A minibinder for ribosome hibernation promoting factor

The target was ribosome hibernation promoting factor from Planctomycetota.

Target sequence: MQVIVSARHGQLSAATQERVTEKVEKLRRFFDRITRIEVTVNLENREAPNVEVCVSAEHTSDFVASDTGELSAALDSVIHKLEQQLRKHKEKIQDGHRKPGRKQLEPPSVGDTGDDGEAEQ

Starting minibinder sequence: SLLERADVDRELRIEPNRMSLRYDFRIDGRPFRLEILFEQDPQGRISRRVVFTFGPGFSEAERRQLRRESERIVRENLRLFRELVRRQ

Structure prediction before any mutation:
């Protein structure tokens, strides 16, 4: 598994870097096929950094979430959003290959979002 | 300190037994890149590789100072790498 952490317009302290790495590595516990986690922290607005995390896994599209705010809180929010996406994906795999009634082609219906549900990207 | 005043973008890549960093500094608009690679062999020995790339406009005194300041960054990241490999 590869972890990439990019900081733009500033630096993360060593302690902050360790916390970021530790928190995102825990995502592997929710989905063991993860091959890459990419974190981008934009420090242009130091009062409210933007945090984006992209998770890549075998045989699936990437999972992406972002948030803005105090760094620790923004990171926790993004991780929570990704955990919901990973759980929803894992449930689809475990339900087997069922044919849903209709392919979901219509724009902004309730979509594939279920009870766990964040919208797909 | 020249690096403390610089604008900076940094990329950290972590892989099994390998960690790399790329710092893109701008010091009064002048680019300076620091690249660092740490690797661990099967016997637990750590190697390091450090590359400095100076854009135009740095004096020899500035280049020496940037190398000195960069050594602190290298040491801090080596501690991070040692911790990461211990947890693996």
């Amino acid at each position: 598994m590869q972890v990439i952490v990019s900081a733009r317009h500033g630096q993360l302290s060593a302690a902050t870097q360790e916390r970021v790495t530790e928190k995102v590595e825990k995502l592997r516990r929710f989905f063991d096929r993860i091959t890459r986690i990419e974190v981008t922290v934009n420090l242009e607005n130091r009062e409210a950094p933007n945090v984006e995390v992209c998770v890549s896994a075998e045989h699936t599209s990437d999972f992406v979430a972002s948030d803005t705010g105090e760094l620790s809180a923004a990171l926790d929010s993004v991780i929570h959003k990704l955990e919901q996406q990973l759980r929803k994906h894992k449930e689809k795999i475990q339900d087997g290959h069922r044919k849903p009634g209709r392919k979901q082609l219509e724009p902004p219906s309730v979509g594939d979002t279920g009870d766990d549900g964040e919208a797909e990207q | 300190s020249l690096l403390e005043r610089a604008d900076v973008d940094r990329e950290l890549r972590i892989e099994p037994n390998r960690m790399s960093l790329r710092y893109d500094f701008r010091i009064d608009g002048r680019p300076f890149r620091l690249e660092i690679l740490f690797e661990q062999d099967p016997q637990g020995r750590i190697s390091r590789r450090v590359v400095f790339t100076f854009g135009p406009g740095f004096s020899e005194a500035e280049r020496r100072q940037l190398r000195r300041e960069s050594e602190r960054i290298v040491r801090e990241n080596l501690r991070l790498f040692r911790e990461l490999v211990r947890r693996q």

Every structure and binding outcome described here was computed rather than measured.

The first mutant, carrying R13K/E15M, was predicted to underperform its parent sequence, the starting design, and was dropped. On the binder's first strand, Lys13 still lay against target Ile4, without the close approach of Arg13 to the like-charged target Arg36. Met15 still touched target Gln2 but lost the glutamate's hydrogen bond to it. The cost could not be assigned to either swap.

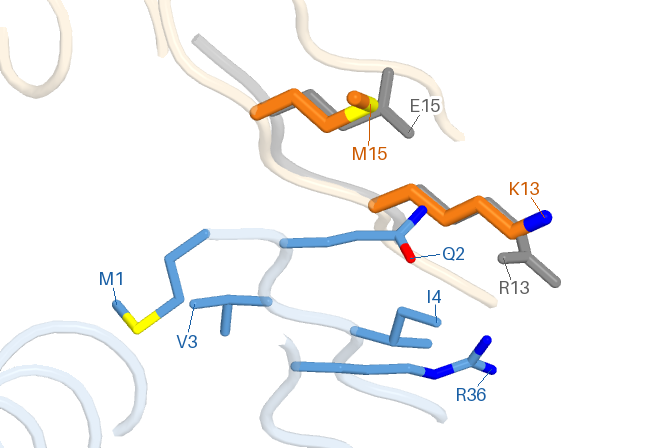
R13K/E15M beside target Gln2, Ile4 and Arg36, with old side chains gray, new ones orange and target residues blue. Throughout, dashed lines are the polar contacts of just the one model drawn; the text counts only contacts that most of the models share.

With E11V in place, the parent sequence was outperformed in predicted binding. Binder Glu11 had rested against target Ile4, whereas valine only grazed target Ile4, Val5 and Ser6. The contacts did not explain the gain, although valine's preference for strands may have helped. This mutant became the parent sequence.

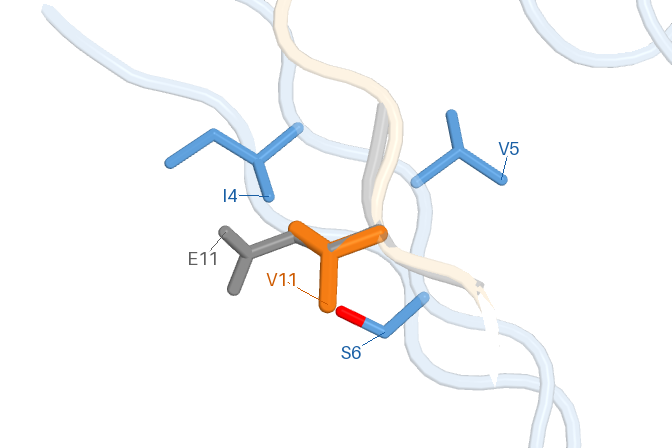
E11V beside target Ile4, Val5 and Ser6.

The I14V mutant was expected to bind far less tightly than the parent sequence. Its backbone hydrogen bond to target Val3 survived, and contacts even appeared elsewhere, including binder Leu12 against target Val5. Valine is one carbon smaller and may have left space unfilled, but no lost contact accounted for the drop.

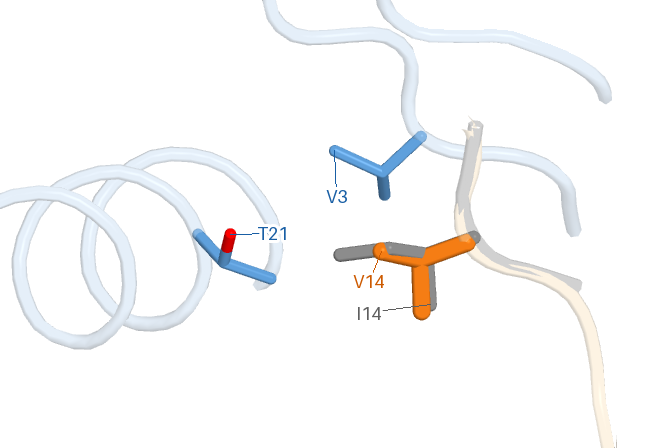
I14V beside target Val3 and Thr21.

L12Y amounted to a large downgrade in predicted binding. Binder Leu12 had paired its backbone with target Val5 and leaned on target Gln17 in the helix. The mutant could not be placed reliably on the target, so any crowding by the aromatic ring remained conjecture.

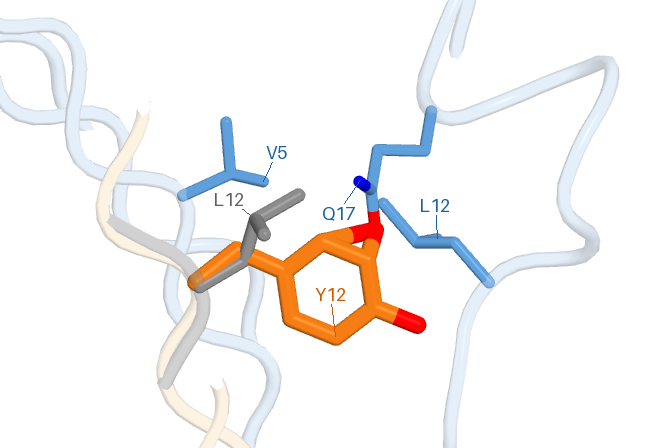
L12Y beside target Val5, Leu12 and Gln17.

The binder carrying R87V matched the parent sequence in modelled binding. Arg87, on the binder's helix, had formed salt bridges with target Glu18 and Glu22, while valine made no lasting contact. Those charge pairs appeared dispensable, though new strand contacts with target Val5 and Gln2 may have compensated. The swap was not kept.

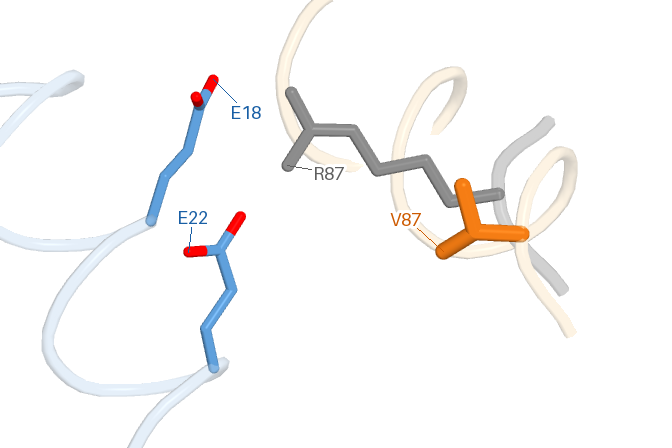
R87V beside target Glu18 and Glu22.

When E15M went ahead alone, the parent sequence was matched in predicted binding and stayed in place. Methionine again gave up the hydrogen bond to target Gln2 while lying against that residue, suggesting that the bond mattered little in this background.

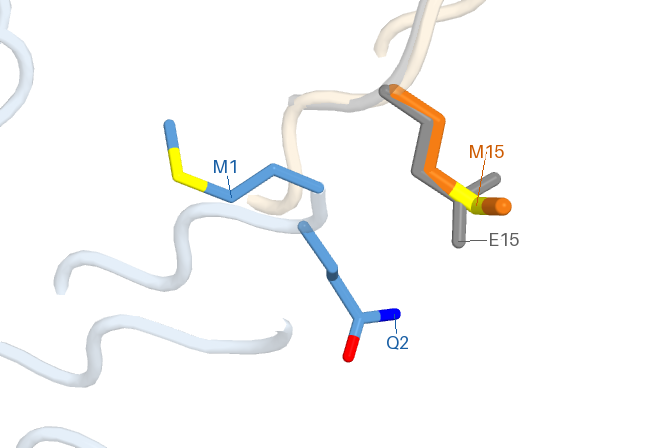
E15M beside target Met1 and Gln2.

The R10D/E15D mutant was expected to bind less tightly than the parent sequence. Binder Asp10 kept the backbone pairing with target Ala7, met target Gln11 and hydrogen-bonded to the backbones of target Ala7 and Leu12, but lost the arginine's bond to target Gln17. Binder Asp15 preserved the contacts with target Gln2. The missing bond was a plausible cause, but neither swap was isolated.

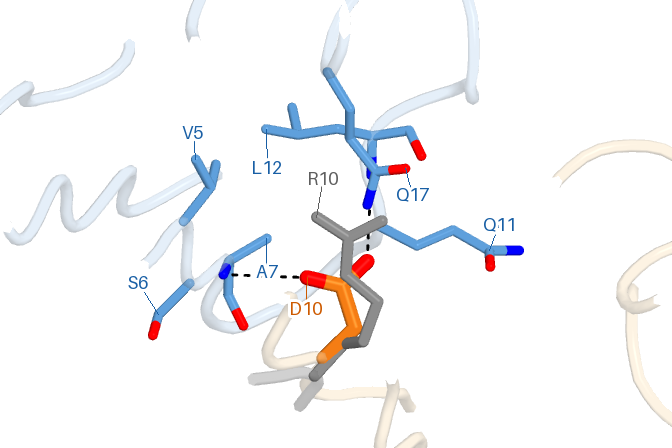
R10D beside target Ala7, Gln11, Leu12 and Gln17.

V11T counted as a downgrade in computed binding. Threonine resembles valine in shape, and its hydroxyl added a hydrogen bond to target Ser6 where valine had only brushed the strand. That bond may not have repaid the cost of drawing the hydroxyl out of water.

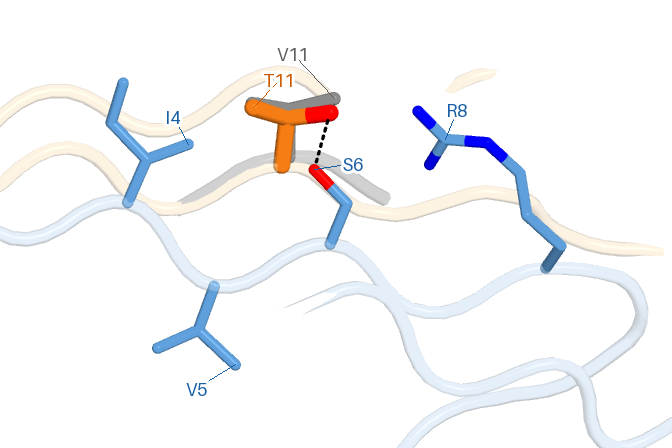
V11T beside target Ile4, Val5, Ser6 and Arg8.

The binder carrying D9A fell far short of the parent sequence in predicted binding. Binder Asp9 had lain against target Arg8, a favorable neighbor for an acid, and hydrogen-bonded to the backbone of target His9. Alanine has no polar side chain to make that bond, which may explain why no dependable bound arrangement emerged.

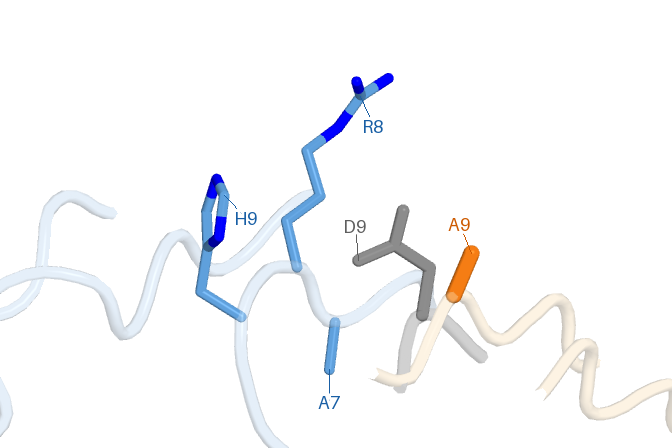
D9A beside target Ala7, Arg8 and His9.

With R13K/Y23F in place, the parent sequence was equalled in modelled binding. Binder Lys13 met target Ile4 as arginine had, and Phe23, on the binder's second strand, skimmed target Gln11 as tyrosine had. Both conservative swaps seemed tolerated together, but neither was carried forward.

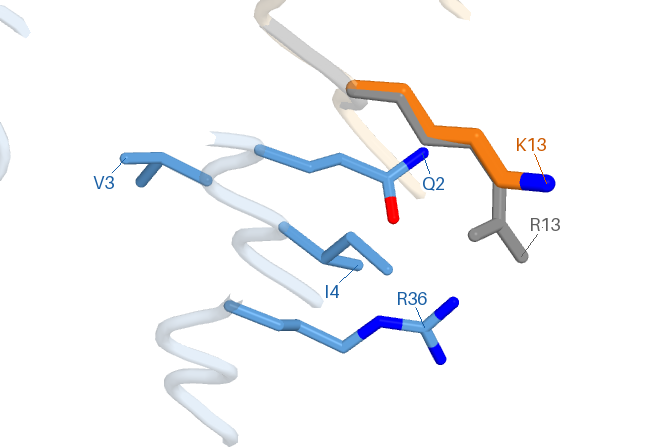
R13K beside target Gln2, Val3, Ile4 and Arg36.

The R10Q/R63K mutant was expected to bind far more tightly than the parent sequence, and replaced it. Binder Gln10 retained the backbone pairing with target Ala7 and the hydrogen bond to target Gln17, while adding contact with target Gln11 and a bond to the backbone of target Leu12. Its amide can both donate and accept hydrogen bonds, and it engaged loop and helix together, as aspartate had not. Position 63, on the binder's helix, had no persistent target contact before or after. Gln10 was thus the likelier contributor, though it was never tested alone.

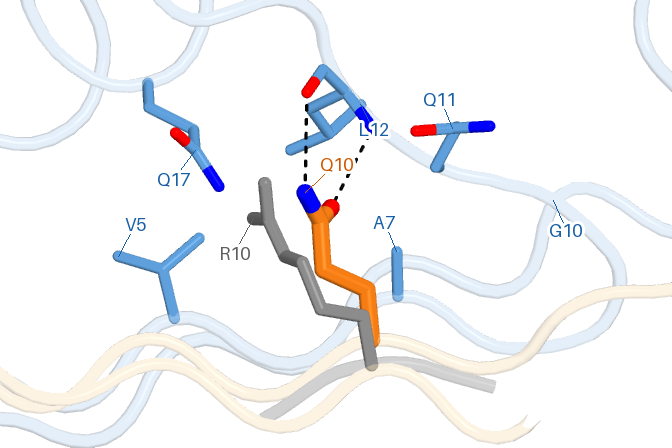
R10Q beside target Ala7, Gln11, Leu12 and Gln17.

S59T came out as a neutral swap for predicted binding and was not kept. Neither serine nor threonine in this binder loop held on to the target, so the extra methyl group presumably had little to act upon.

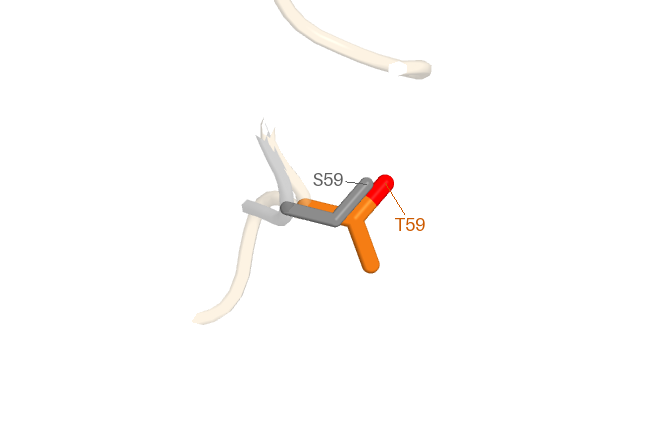
S59T, with no target residue near enough to be drawn.

The binder carrying D9L/L80A underperformed the parent sequence in computed binding. Binder Leu9 lost the bond to the backbone of target His9 and scarcely reached target Ala7 and Arg8, while Ala80 on the binder's helix still met target Glu18. New hydrogen bonds from binder Asp7 to target His9 and binder Asn77 to target Gln17 apparently did not compensate. The result fitted a need for polarity at position 9, although the smaller residue at 80 may also have mattered.

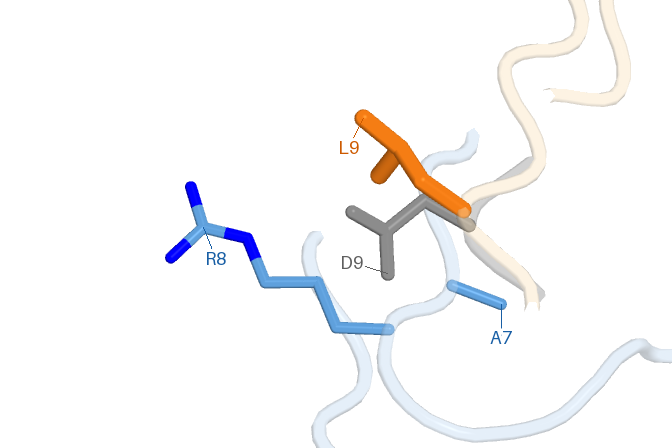
D9L beside target Ala7 and Arg8, with the old binder laid onto the new pose.

When V11E/T53N went ahead, the parent sequence was matched in predicted binding and was retained. The restored binder Glu11 again rested on target Ile4, and position 53, on the binder's fourth strand, made no stable contact in either form. The earlier advantage of valine may have depended on the surrounding sequence, or T53N may have offset its loss.

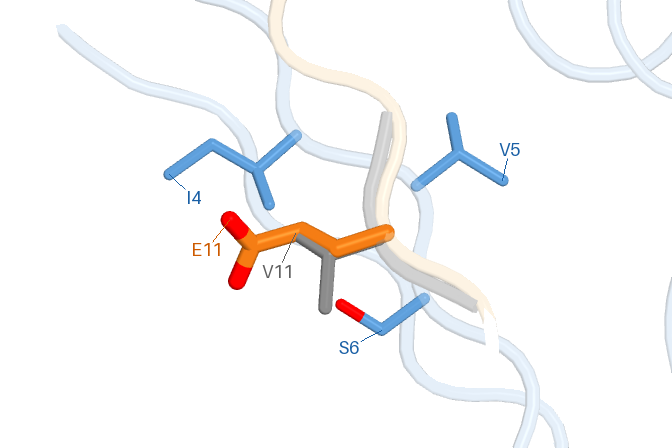
V11E beside target Ile4, Val5 and Ser6.

The I14L mutant was expected to bind about as well as the parent sequence and was not adopted. Leucine kept the backbone bond to target Val3 but lost the isoleucine's contact with target Thr21. Taken with I14V, this suggested that hydrophobic bulk mattered more than branching or that particular contact.

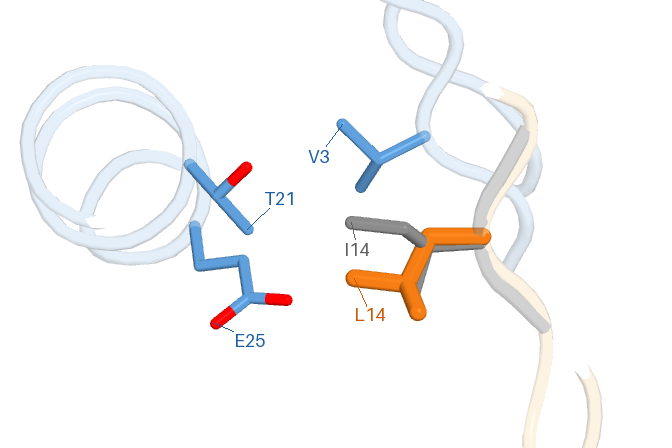
I14L beside target Val3, Thr21 and Glu25.

D9N registered as a neutral swap for predicted binding and was set aside. Binder Asn9 gave up the aspartate's contact with target Arg8 but still hydrogen-bonded to the backbone of target His9. Alongside the alanine and leucine mutants, this implied that the hydrogen bond counted for more than the negative charge.

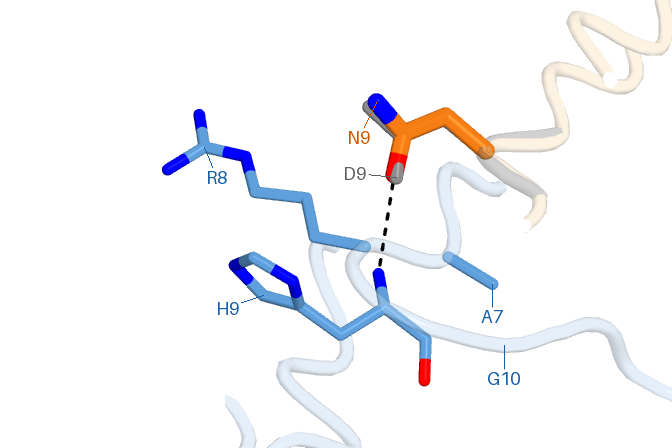
D9N beside target Ala7, Arg8, His9 and Gly10.

The binder carrying L12R lagged far behind the parent sequence in modelled binding. Arginine kept the backbone pairing with target Val5 and added a hydrogen bond to its contact with target Gln17, but no longer nestled against Val5 as leucine had. Like tyrosine, it is larger and more polar than leucine, and probably suited this space between strand and helix poorly.

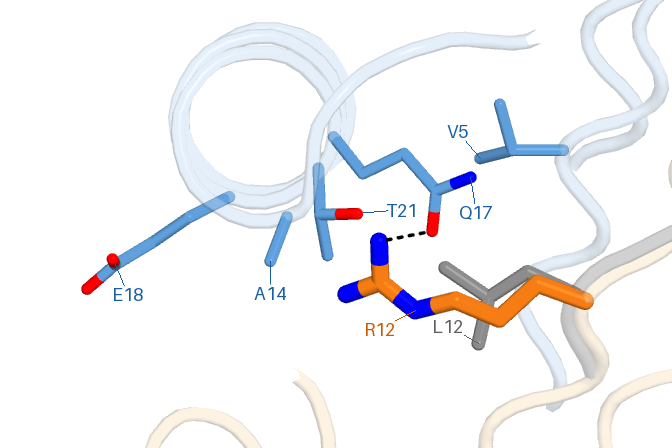
L12R beside target Val5, Ala14, Gln17, Glu18 and Thr21.

The best design overall carried R10Q/E11V/R63K. It was predicted to bind far more tightly than the starting design, and its interface was modelled with confidence.

Final minibinder sequence: SLLERADVDQVLRIEPNRMSLRYDFRIDGRPFRLEILFEQDPQGRISRRVVFTFGPGFSEAEKRQLRRESERIVRENLRLFRELVRRQ

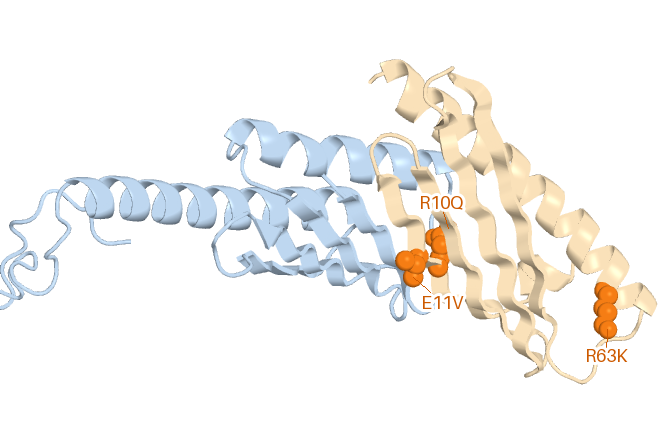
The whole final complex, with the target pale blue, the binder pale orange and the side chains that differ from the start as orange spheres.

The predictions favored a binder whose first strand, from Val8 to Glu15, carried most of the interface, pairing its backbone with target Val3, Val5, Ala7 and Gly10. At binder position 9 they favored aspartate or asparagine, short polar side chains able to bond to the backbone of target His9. At position 10 the best design held glutamine, a neutral amide reaching both the target's loop and its Gln17. Leucine was the preferred residue at 12, and isoleucine or leucine at 14. Valine was favored at 11, though glutamate did as well in a later double mutant.

Binder positions 13 and 15 each accepted another long side chain against target Ile4 and Gln2, although changing both in the starting design lowered predicted binding. On the binder's helix, Leu80 and Arg87 met target Glu18 and Glu22, but the salt bridges appeared optional. The predictions argued against a nonpolar residue at binder position 9, threonine at 11, tyrosine or arginine at 12, a side chain as small as valine at 14 and, less certainly, aspartate at 10.